The surface this binder covers is a stretch of beta strands, with adjoining loops and a short helical turn, on a fibronectin type III-like domain-containing protein from Bacteroidota. Exposed aromatic and aliphatic side chains lie there among acidic, basic and neutral polar ones. The binder is a 65-residue minibinder that lays two helices across them.

Target sequence: MYPFGYGLSYTTFAYSNLKVYPDTIQPDGKVTVSVDVKNTGKRDGQDVVQLYLRDVYSSVTTPRKNLKGFSRVSIKAGDTKTVTFELTSDELSLWNRQMKNVVEPGDFVVMVGSNSANLTLKKKFTVIGQ

Starting binder: NNFMSKDQKLDMLQSMVKRLKKMLRRSRRRLKRDPKNEPKIQMIIMLIMMMIQMLQDMMAYILNQ

Co-folded model of the target and the binder:
Amino acid sequence: MYPFGYGLSYTTFAYSNLKVYPDTIQPDGKVTVSVDVKNTGKRDGQDVVQLYLRDVYSSVTTPRKNLKGFSRVSIKAGDTKTVTFELTSDELSLWNRQMKNVVEPGDFVVMVGSNSANLTLKKKFTVIGQ
Amino acid sequence: NNFMSKDQKLDMLQSMVKRLKKMLRRSRRRLKRDPKNEPKIQMIIMLIMMMIQMLQDMMAYILNQ
């Protein structure tokens, strides 16, 4: 049990089937992120699914990953639940060099996991120019 | 404060972020309707985005304790 102190869970979880769609959007578009979380242990438990975002080609300095959402889910032993997040300009915008709030064309990496140190599922989407 | 549980702190912070995102969307709409006040509206948007980022950093810290 590697995440000491994380929810004090006495079961284990596996993430799979990360989907990010559509994989190409306009600046005012929406991306849906879904991931399956399976309780692989013998006890019912809760997991807190965290979603981080990295802007690969930002015009300004940004952190390598920013928390954009989290969801607590309760999963019976052996069961799988699907968790979804939505990303829009609320999550994608930055303050550019012209002092404007914009979503810039470029690649974004979605990263999902149980903690910020173990984000093993990653998938890209692209914002295109007009 | 120190008397709130981890879950209560996260719920409060998420609620604050949700409210701030609503304000952000309103401010973006104002910018389209009132371009003559663009510098003031852009400042408001910047302050809202700074607050959202601070709250998200706090939630990330709490989640990864």
């Amino acid at each position: 049990m590697y995440p000491f102190g994380y929810g004090l869970s006495y079961t284990t979880f596996a993430y799979s089937n990360l989907k990010v769609y559509p994989d190409t959007i306009q600046p005012d578009g929406k991306v849906t992120v879904s991931v399956d979380v399976k309780n692989t242990g013998k006890r019912d438990g809760q997991d807190v699914v965290q979603l981080y975002l990295r802007d690969v080609y930002s015009s300004v300095t940004t952190p390598r990953k920013n928390l954009k959402g989290f969801s607590r889910v309760s999963i019976k032993a052996g069961d799988t639940k699907t968790v979804t997040f939505e990303l829009t300009s609320d999550e994608l915008s930055l303050w550019n060099r012209q002092m404007k709030n914009v979503v810039e064309p470029g690649d974004f990496v979605v990263m999902v996991g149980s903690n910020s140190a173990n984000l093993t599922l990653k998938k890209k989407f692209t914002v295109i120019g007009q | 404060n120190n008397f709130m549980s981890k879950d209560q702190k996260l719920d409060m912070l998420q609620s604050m972020v949700k409210r701030l995102k609503k304000m952000l969307r309103r401010s973006r709409r104002r910018l389209k309707r009132d371009p003559k006040n663009e510098p003031k509206i852009q400042m408001i948007i910047m302050l809202i985005m700074m607050m959202i980022q601070m709250l998200q950093d706090m939630m990330a810290y709490i989640l990864n304790q």

Nothing here is measured: the structures are computed, and every verdict on binding is a prediction about the modelled interface.

At the start, the binder's first helix runs from the target's Arg72 and Phe70 to its Asp90 and Glu91. The second helix passes the target's Lys100, Trp95 and Asn101, crosses Leu67 and Phe70, and ends by Gln50, Tyr52 and Ser116. Each trial edits the working design, meaning the best binder so far.

The first trial makes Leu24Arg/Glu38Asp/Asn64Ala, and it underperforms the starting design in silico. Before the edits, the binder's Leu24 only grazes the target's Asp90, Glu38 forms a salt bridge with the target's Lys100, and Asn64 hydrogen-bonds to the target's Gln50, Tyr52 and Ser116. An alanine side chain cannot make such bonds, which is one plausible cost. But the variant has no reliable modelled placement, and the three edits cannot be separated.

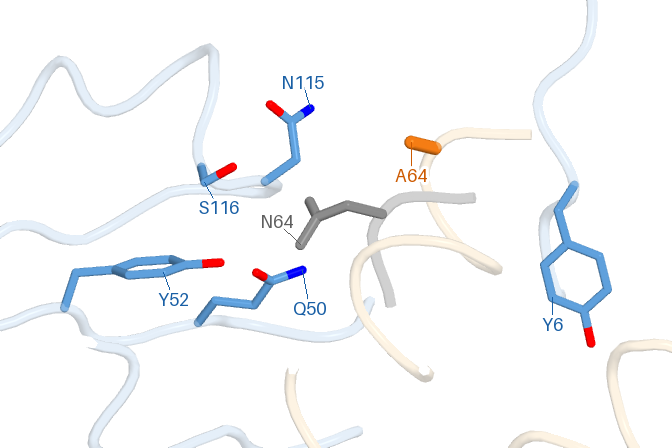
Asn64Ala beside the target's Gln50, Tyr52, Asn115 and Ser116, with the old side chain in gray, the new one in orange and target residues in blue. The close-ups each come from a single predicted structure, whose polar contacts are dashed; only those that persist from model to model count as bonds in the text.

Lys21Tyr, in the first helix, outperforms the starting design in silico. Lysine lies against the target's Asp90 and forms a salt bridge with its Glu91; tyrosine keeps the packing and gives up the bridge. Elsewhere, the binder's Gln42 picks up contacts with the target's Lys100 and Asn101. Exposed salt bridges are often worth little, and a broad, neutral ring may make a steadier partner here than a flexible cation. Tyr21 joins the working design.

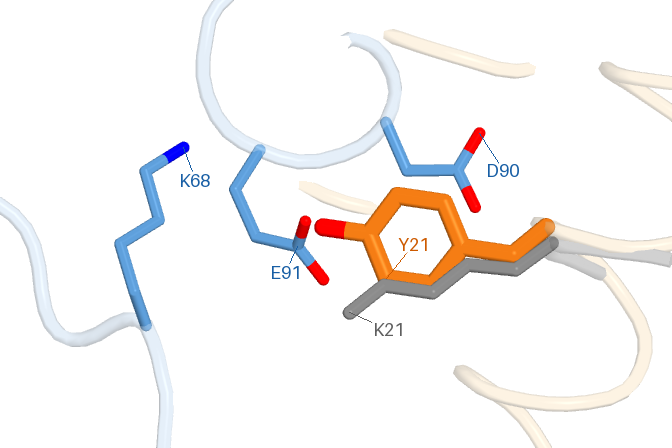
Lys21Tyr with the target's Lys68, Asp90 and Glu91.

With Gln42Leu, in the second helix, the binder underperforms in silico. Glutamine rests on the target's Trp95 and Lys100 and hydrogen-bonds to the backbone of its Asn101. Leucine retains only the tryptophan contact. The site probably rewards a polar tip that can reach the target's backbone, so Gln42 stays.

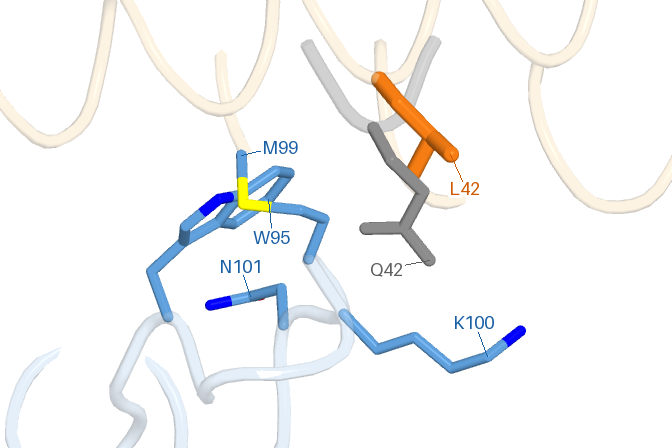
Gln42Leu with the target's Trp95, Met99, Lys100 and Asn101.

Trial 4 combines Tyr21Lys/Arg28Lys/Pro35Gly and underperforms the working design in silico. Lys21 recovers the salt bridge to the target's Glu91 but does not pack on Asp90. The binder's Arg28 reaches the target's Ser89, Asp90, Ser93 and Asn101, whereas lysine holds only Asn101. Loop position 35 has no lasting target contact either way. Undoing the tyrosine may be enough to explain the result, though the other edits could contribute.

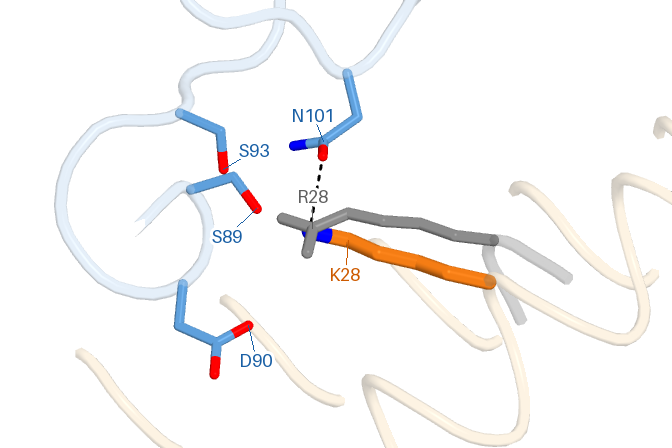
Arg28Lys with the target's Ser89, Asp90, Ser93 and Asn101.

Leu63Arg comes next, and it underperforms by a wide margin in silico. Near the end of the second helix, leucine nestles against the target's Gln50, Leu67 and Phe70. The arginine variant cannot be placed on the target with confidence. A long, charged side chain is likely a poor fit for this largely nonpolar patch.

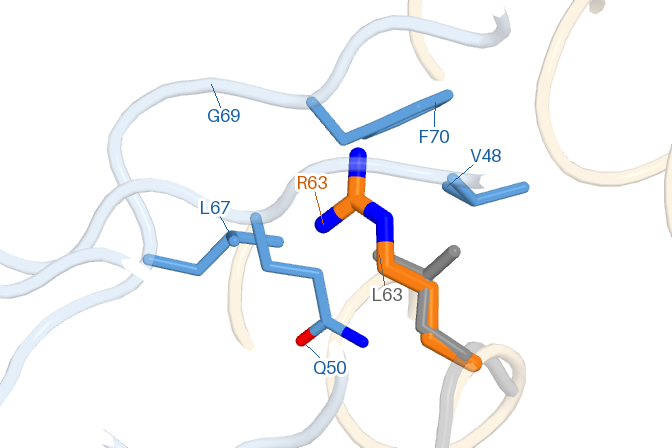
Leu63Arg, laid onto the earlier design's pose, with the target's Val48, Gln50, Leu67 and Phe70.

Near the start of the first helix, Lys6Ile outperforms the working design in silico. Lysine makes no persistent contact, while isoleucine settles against the target's Tyr6, and the binder's Leu63 regains a contact with the target's Val48. A branched hydrocarbon next to an aromatic ring plausibly extends the nonpolar interface. Ile6 is carried forward.

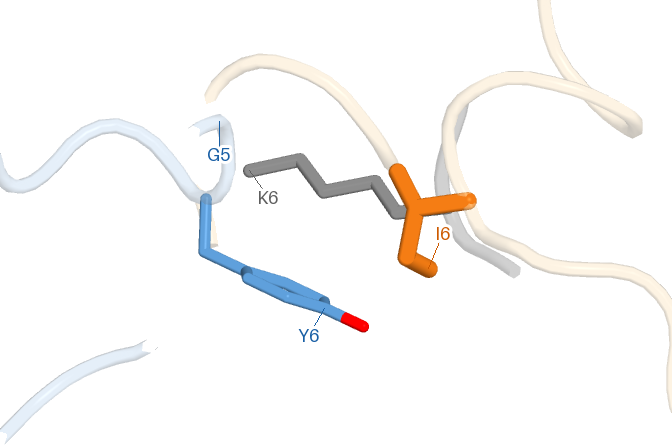
Lys6Ile with the target's Gly5 and Tyr6.

Gln56Glu leaves in silico performance about level. In the second helix, glutamine just brushes the target's Asn66, Leu67 and Lys68, and glutamate forms a salt bridge with that lysine. The attraction may be offset by the cost of drawing water away from both charges. The working design keeps Gln56.

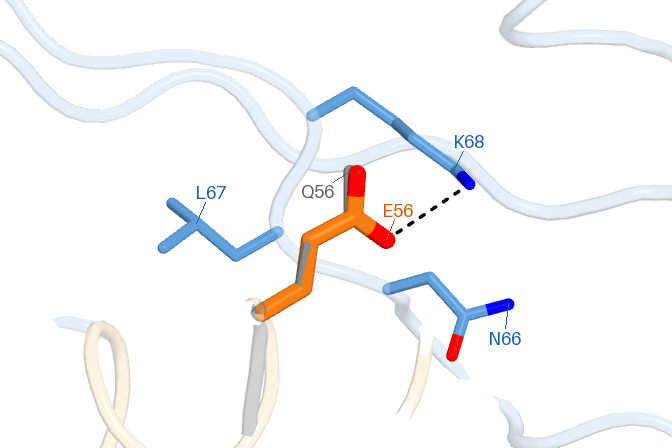
Gln56Glu with the target's Asn66, Leu67 and Lys68.

Trial 8, Ile6Tyr/Glu38Lys/Ile45Tyr, underperforms heavily in silico. The binder's position 6 loses its contact with the target's Tyr6. Reversing the charge at 38 removes the salt bridge to the target's Lys100. At 45, where isoleucine touches the target's Asn101, tyrosine adds a hydrogen bond to it and packs on Trp95, but the binder's Arg28 lets go of the target's Ser89. The losses seem to outweigh the gains, with no single edit shown to be responsible.

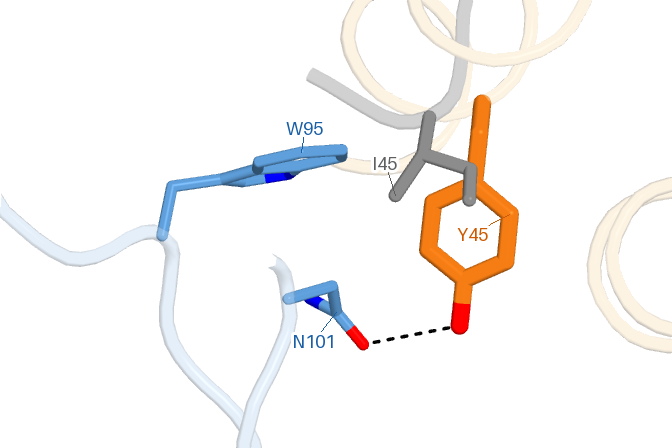
Ile45Tyr with the target's Trp95 and Asn101.

Together, Tyr21His/Glu38Gln/Gln56Arg underperform in silico. His21 still lies on the target's Asp90 and adds a hydrogen bond to its backbone, while neutral Gln38 loses the bridge to the target's Lys100. Arg56 also reaches the Asp90 backbone, but brings a positive charge close to the target's Lys68. Repulsion and the missing bridge are both reasonable suspects, as are lost first-helix contacts with the target's Phe70 and Arg72.

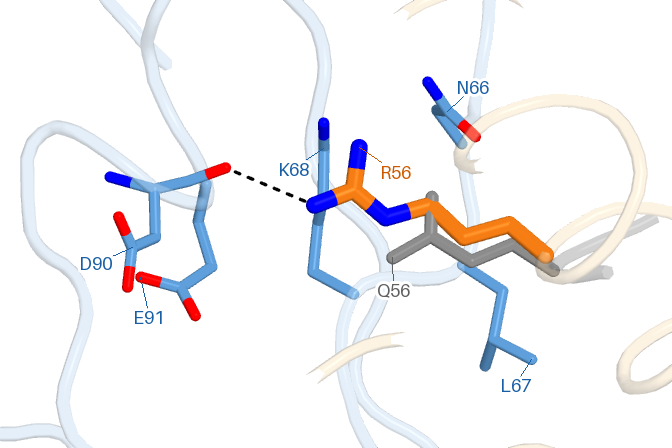
Gln56Arg with the target's Asn66, Leu67, Lys68, Asp90 and Glu91.

On its own, Tyr21Arg sharply underperforms the working design in silico. Arginine packs on the target's Asp90, as tyrosine does, and adds packing and a salt bridge with its Glu91. Further along the helix, however, the binder's Arg25 no longer packs on Asp90, and its Arg28 loses hydrogen bonds to the target's Ser89. Another cation may disturb these basic neighbours, which would also fit lysine's weaker showing. Tyr21 remains.

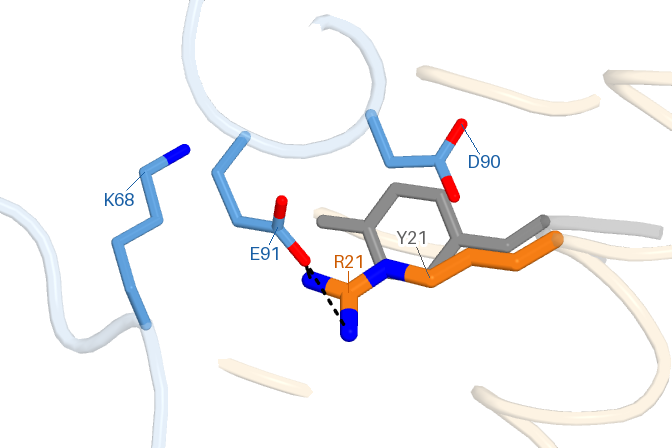
Tyr21Arg with the target's Lys68, Asp90 and Glu91.

In trial 11 the edit is Ala60Asp, and in silico it underperforms severely. The binder's alanine sits against the target's Leu67. Aspartate keeps that contact and both packs against and hydrogen-bonds to the target's Tyr52. A longer list of contacts can mislead: partly burying a carboxylate beside a leucine probably costs more than the hydrogen bond repays.

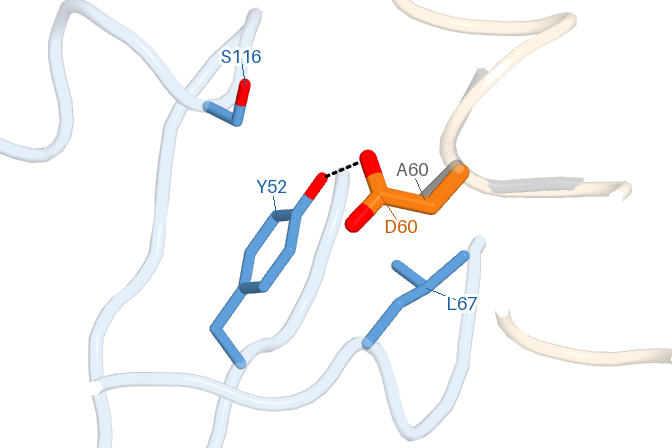
Ala60Asp with the target's Tyr52, Leu67 and Ser116.

Ile45Val performs much like the working design in silico. Both branched side chains lean on the target's Asn101, so isoleucine's extra carbon appears to matter little. Ile45 is retained.

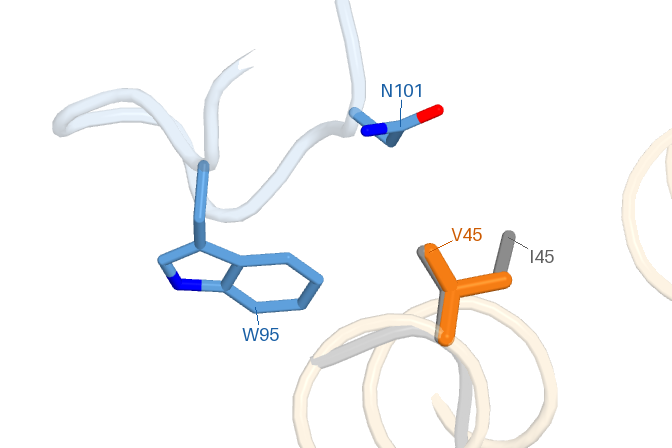
Ile45Val with the target's Trp95 and Asn101.

The combination Tyr21Asn/Met46Phe/Leu63Met underperforms by a long way in silico. The shorter Asn21 hardly reaches the target's Asp90. Phe46 keeps methionine's contact with the target's Trp95 and adds Met99, while Met63 adds the target's Leu67 to leucine's Val48, Gln50 and Phe70. The binder's Gln42 and Gln53 also lose hydrogen bonds, to the target's Asn101 and Asn66 respectively. Removing the ring at 21 may matter, but the blame cannot be assigned.

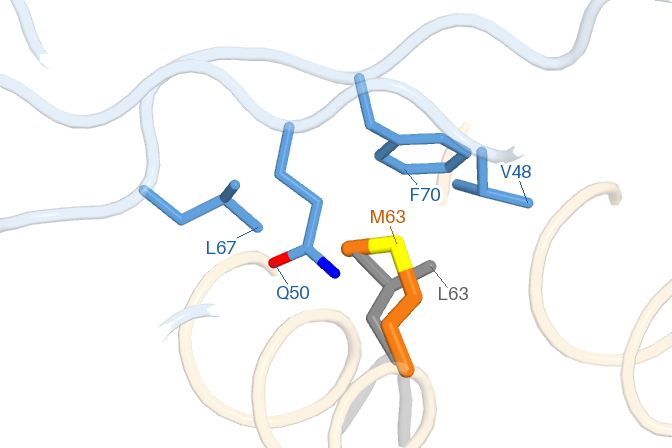
Leu63Met with the target's Val48, Gln50, Leu67 and Phe70.

Trial 14 makes Asp7Ser/Arg28Asn/Gln56Glu, which outperforms the working design in silico. Ser7 swaps aspartate's salt bridge and packing with the target's Arg72 for a hydrogen bond. Asn28 keeps the bond to the target's Asn101 but gives up arginine's contacts with Ser89, Asp90 and Ser93. Glu56 packs on the target's Lys68 and forms a salt bridge with it. Meanwhile the binder's Met49 gains the target's Trp95, and its Gln42 moves its backbone bond from the target's Asn101 to Met99.

These contacts do not readily explain the gain. Gln56Glu alone made little difference, so the benefit presumably involves the other edits or the combination, and Arg28's wide network is evidently dispensable here. All three edits enter the working design.

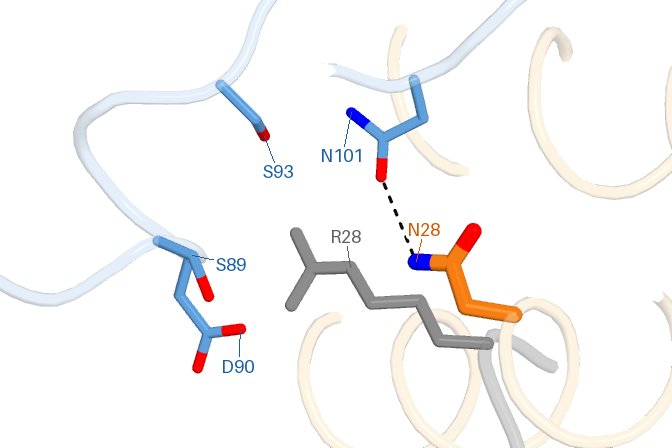
Arg28Asn with the target's Ser89, Asp90, Ser93 and Asn101.

In silico, Glu56Asp neither outperforms nor underperforms to any clear degree. The shorter acid loses the packing against the target's Lys68 but preserves the salt bridge, suggesting that side-chain length is not critical here. Glu56 stays.

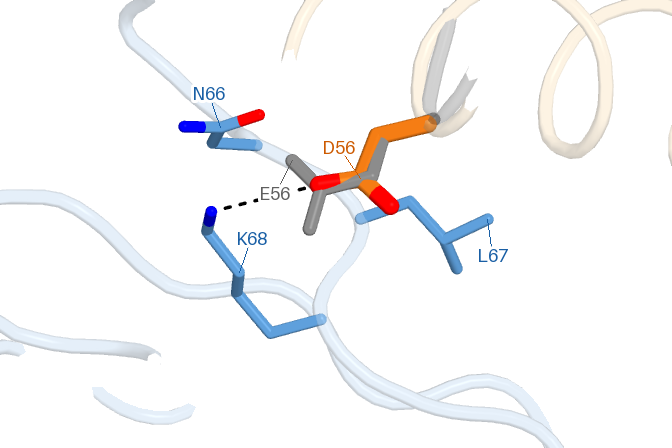
Glu56Asp with the target's Asn66, Leu67 and Lys68.

Gln42Val/Ile45Tyr/Asn64Gln greatly underperforms in silico. The modelled complex is too uncertain to read new contacts from. Valine lacks the amide with which the binder's Gln42 bonds to the target's Met99 backbone, and tyrosine adds bulk where Ile45 meets the target's Trp95 and Asn101. Glutamine at 64 keeps an amide but extends it, perhaps beyond its fit with the target's Gln50, Tyr52 and Ser116. Any of these could contribute.

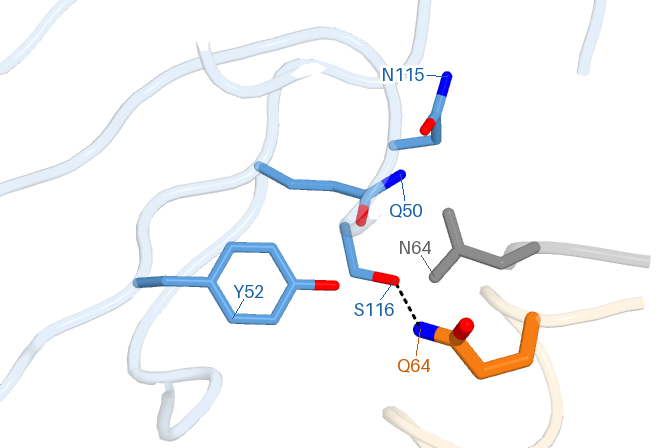
Asn64Gln with the target's Gln50, Tyr52, Asn115 and Ser116.

With Gln14Ser/Leu63Met/Asn64Asp, the binder underperforms drastically in silico. Again no dependable pose emerges. Beforehand, the binder's Gln14 and Leu63 both rest on the target's Phe70; serine may be too short to do so, and methionine is more flexible than leucine. Aspartate keeps asparagine's shape at 64 but replaces its hydrogen-bond donor with a charge. The individual effects are unknown.

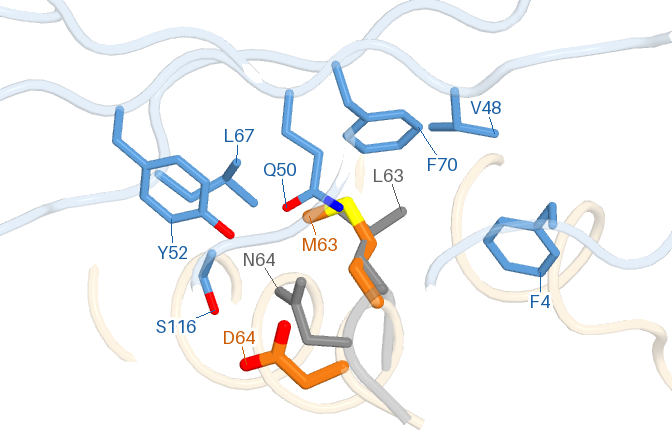
Leu63Met and Asn64Asp, laid onto the earlier design's pose, with the target's Gln50, Tyr52, Leu67, Phe70 and Ser116.

Asn64Met, made alone, underperforms steeply in silico. Methionine still touches the target's Ser116, but the hydrogen bonds to Gln50, Tyr52 and the Ser116 backbone disappear, along with the packing on Asn115. The binder's Gln42 also slips off the target's Trp95. This suggests the site needs asparagine's compact amide, consistent with the combinations carrying alanine, glutamine or aspartate there.

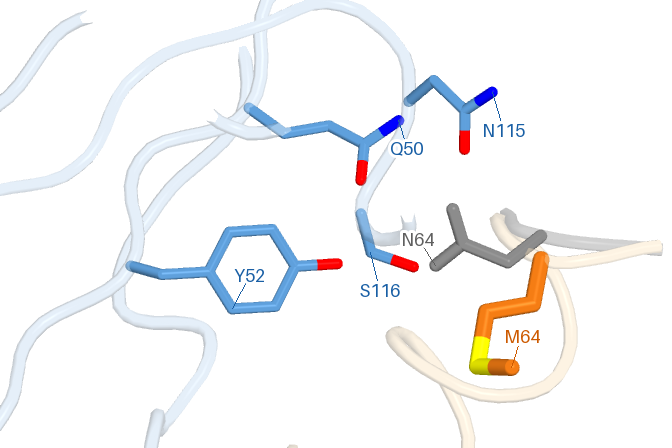
Asn64Met with the target's Gln50, Tyr52, Asn115 and Ser116.

The best design overall is the one from trial 14, carrying Lys6Ile/Asp7Ser/Lys21Tyr/Arg28Asn/Gln56Glu. It far outperforms the starting binder in silico, and its interface is predicted with confidence.

Final binder: NNFMSISQKLDMLQSMVKRLYKMLRRSNRRLKRDPKNEPKIQMIIMLIMMMIQMLEDMMAYILNQ

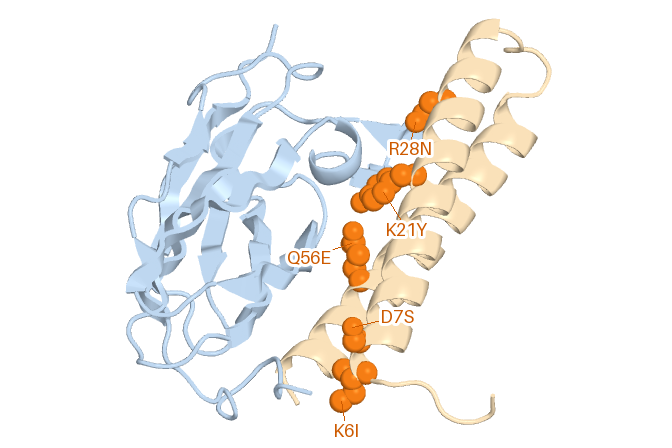
The whole final complex, with the target in pale blue, the binder in pale orange and the side chains that differ from the start as orange spheres.

The predictions for this target are most demanding at the end of the binder's second helix. They favor a small, uncharged Ala60 against the target's Leu67, a nonpolar Leu63 against its Phe4, Gln50, Leu67 and Phe70, and Asn64 hydrogen-bonded to its Gln50, Tyr52 and Ser116. Earlier in that helix, they favor a glutamine at 42 that can reach the target's backbone, and accept isoleucine or valine at 45. The binder's Met46 and Met49 cover the target's Trp95, and its Glu38 pairs with Lys100, though none of these is tested alone. Position 56 takes glutamine or either acid beside the target's Lys68.

On the first helix, the predictions favor isoleucine at 6, which ends up against the target's Phe4, and tyrosine at 21 over its Asp90. Small polar residues at 7 and 28, facing the target's Arg72 and Asn101, are supported only in combination with Glu56. The clearest things to avoid are aspartate at 60, arginine at 63, a cation at 21, and nonpolar replacements for the amides at 42 and 64. An added salt bridge or hydrogen bond is not, by itself, a dependable route to better predicted binding on this surface.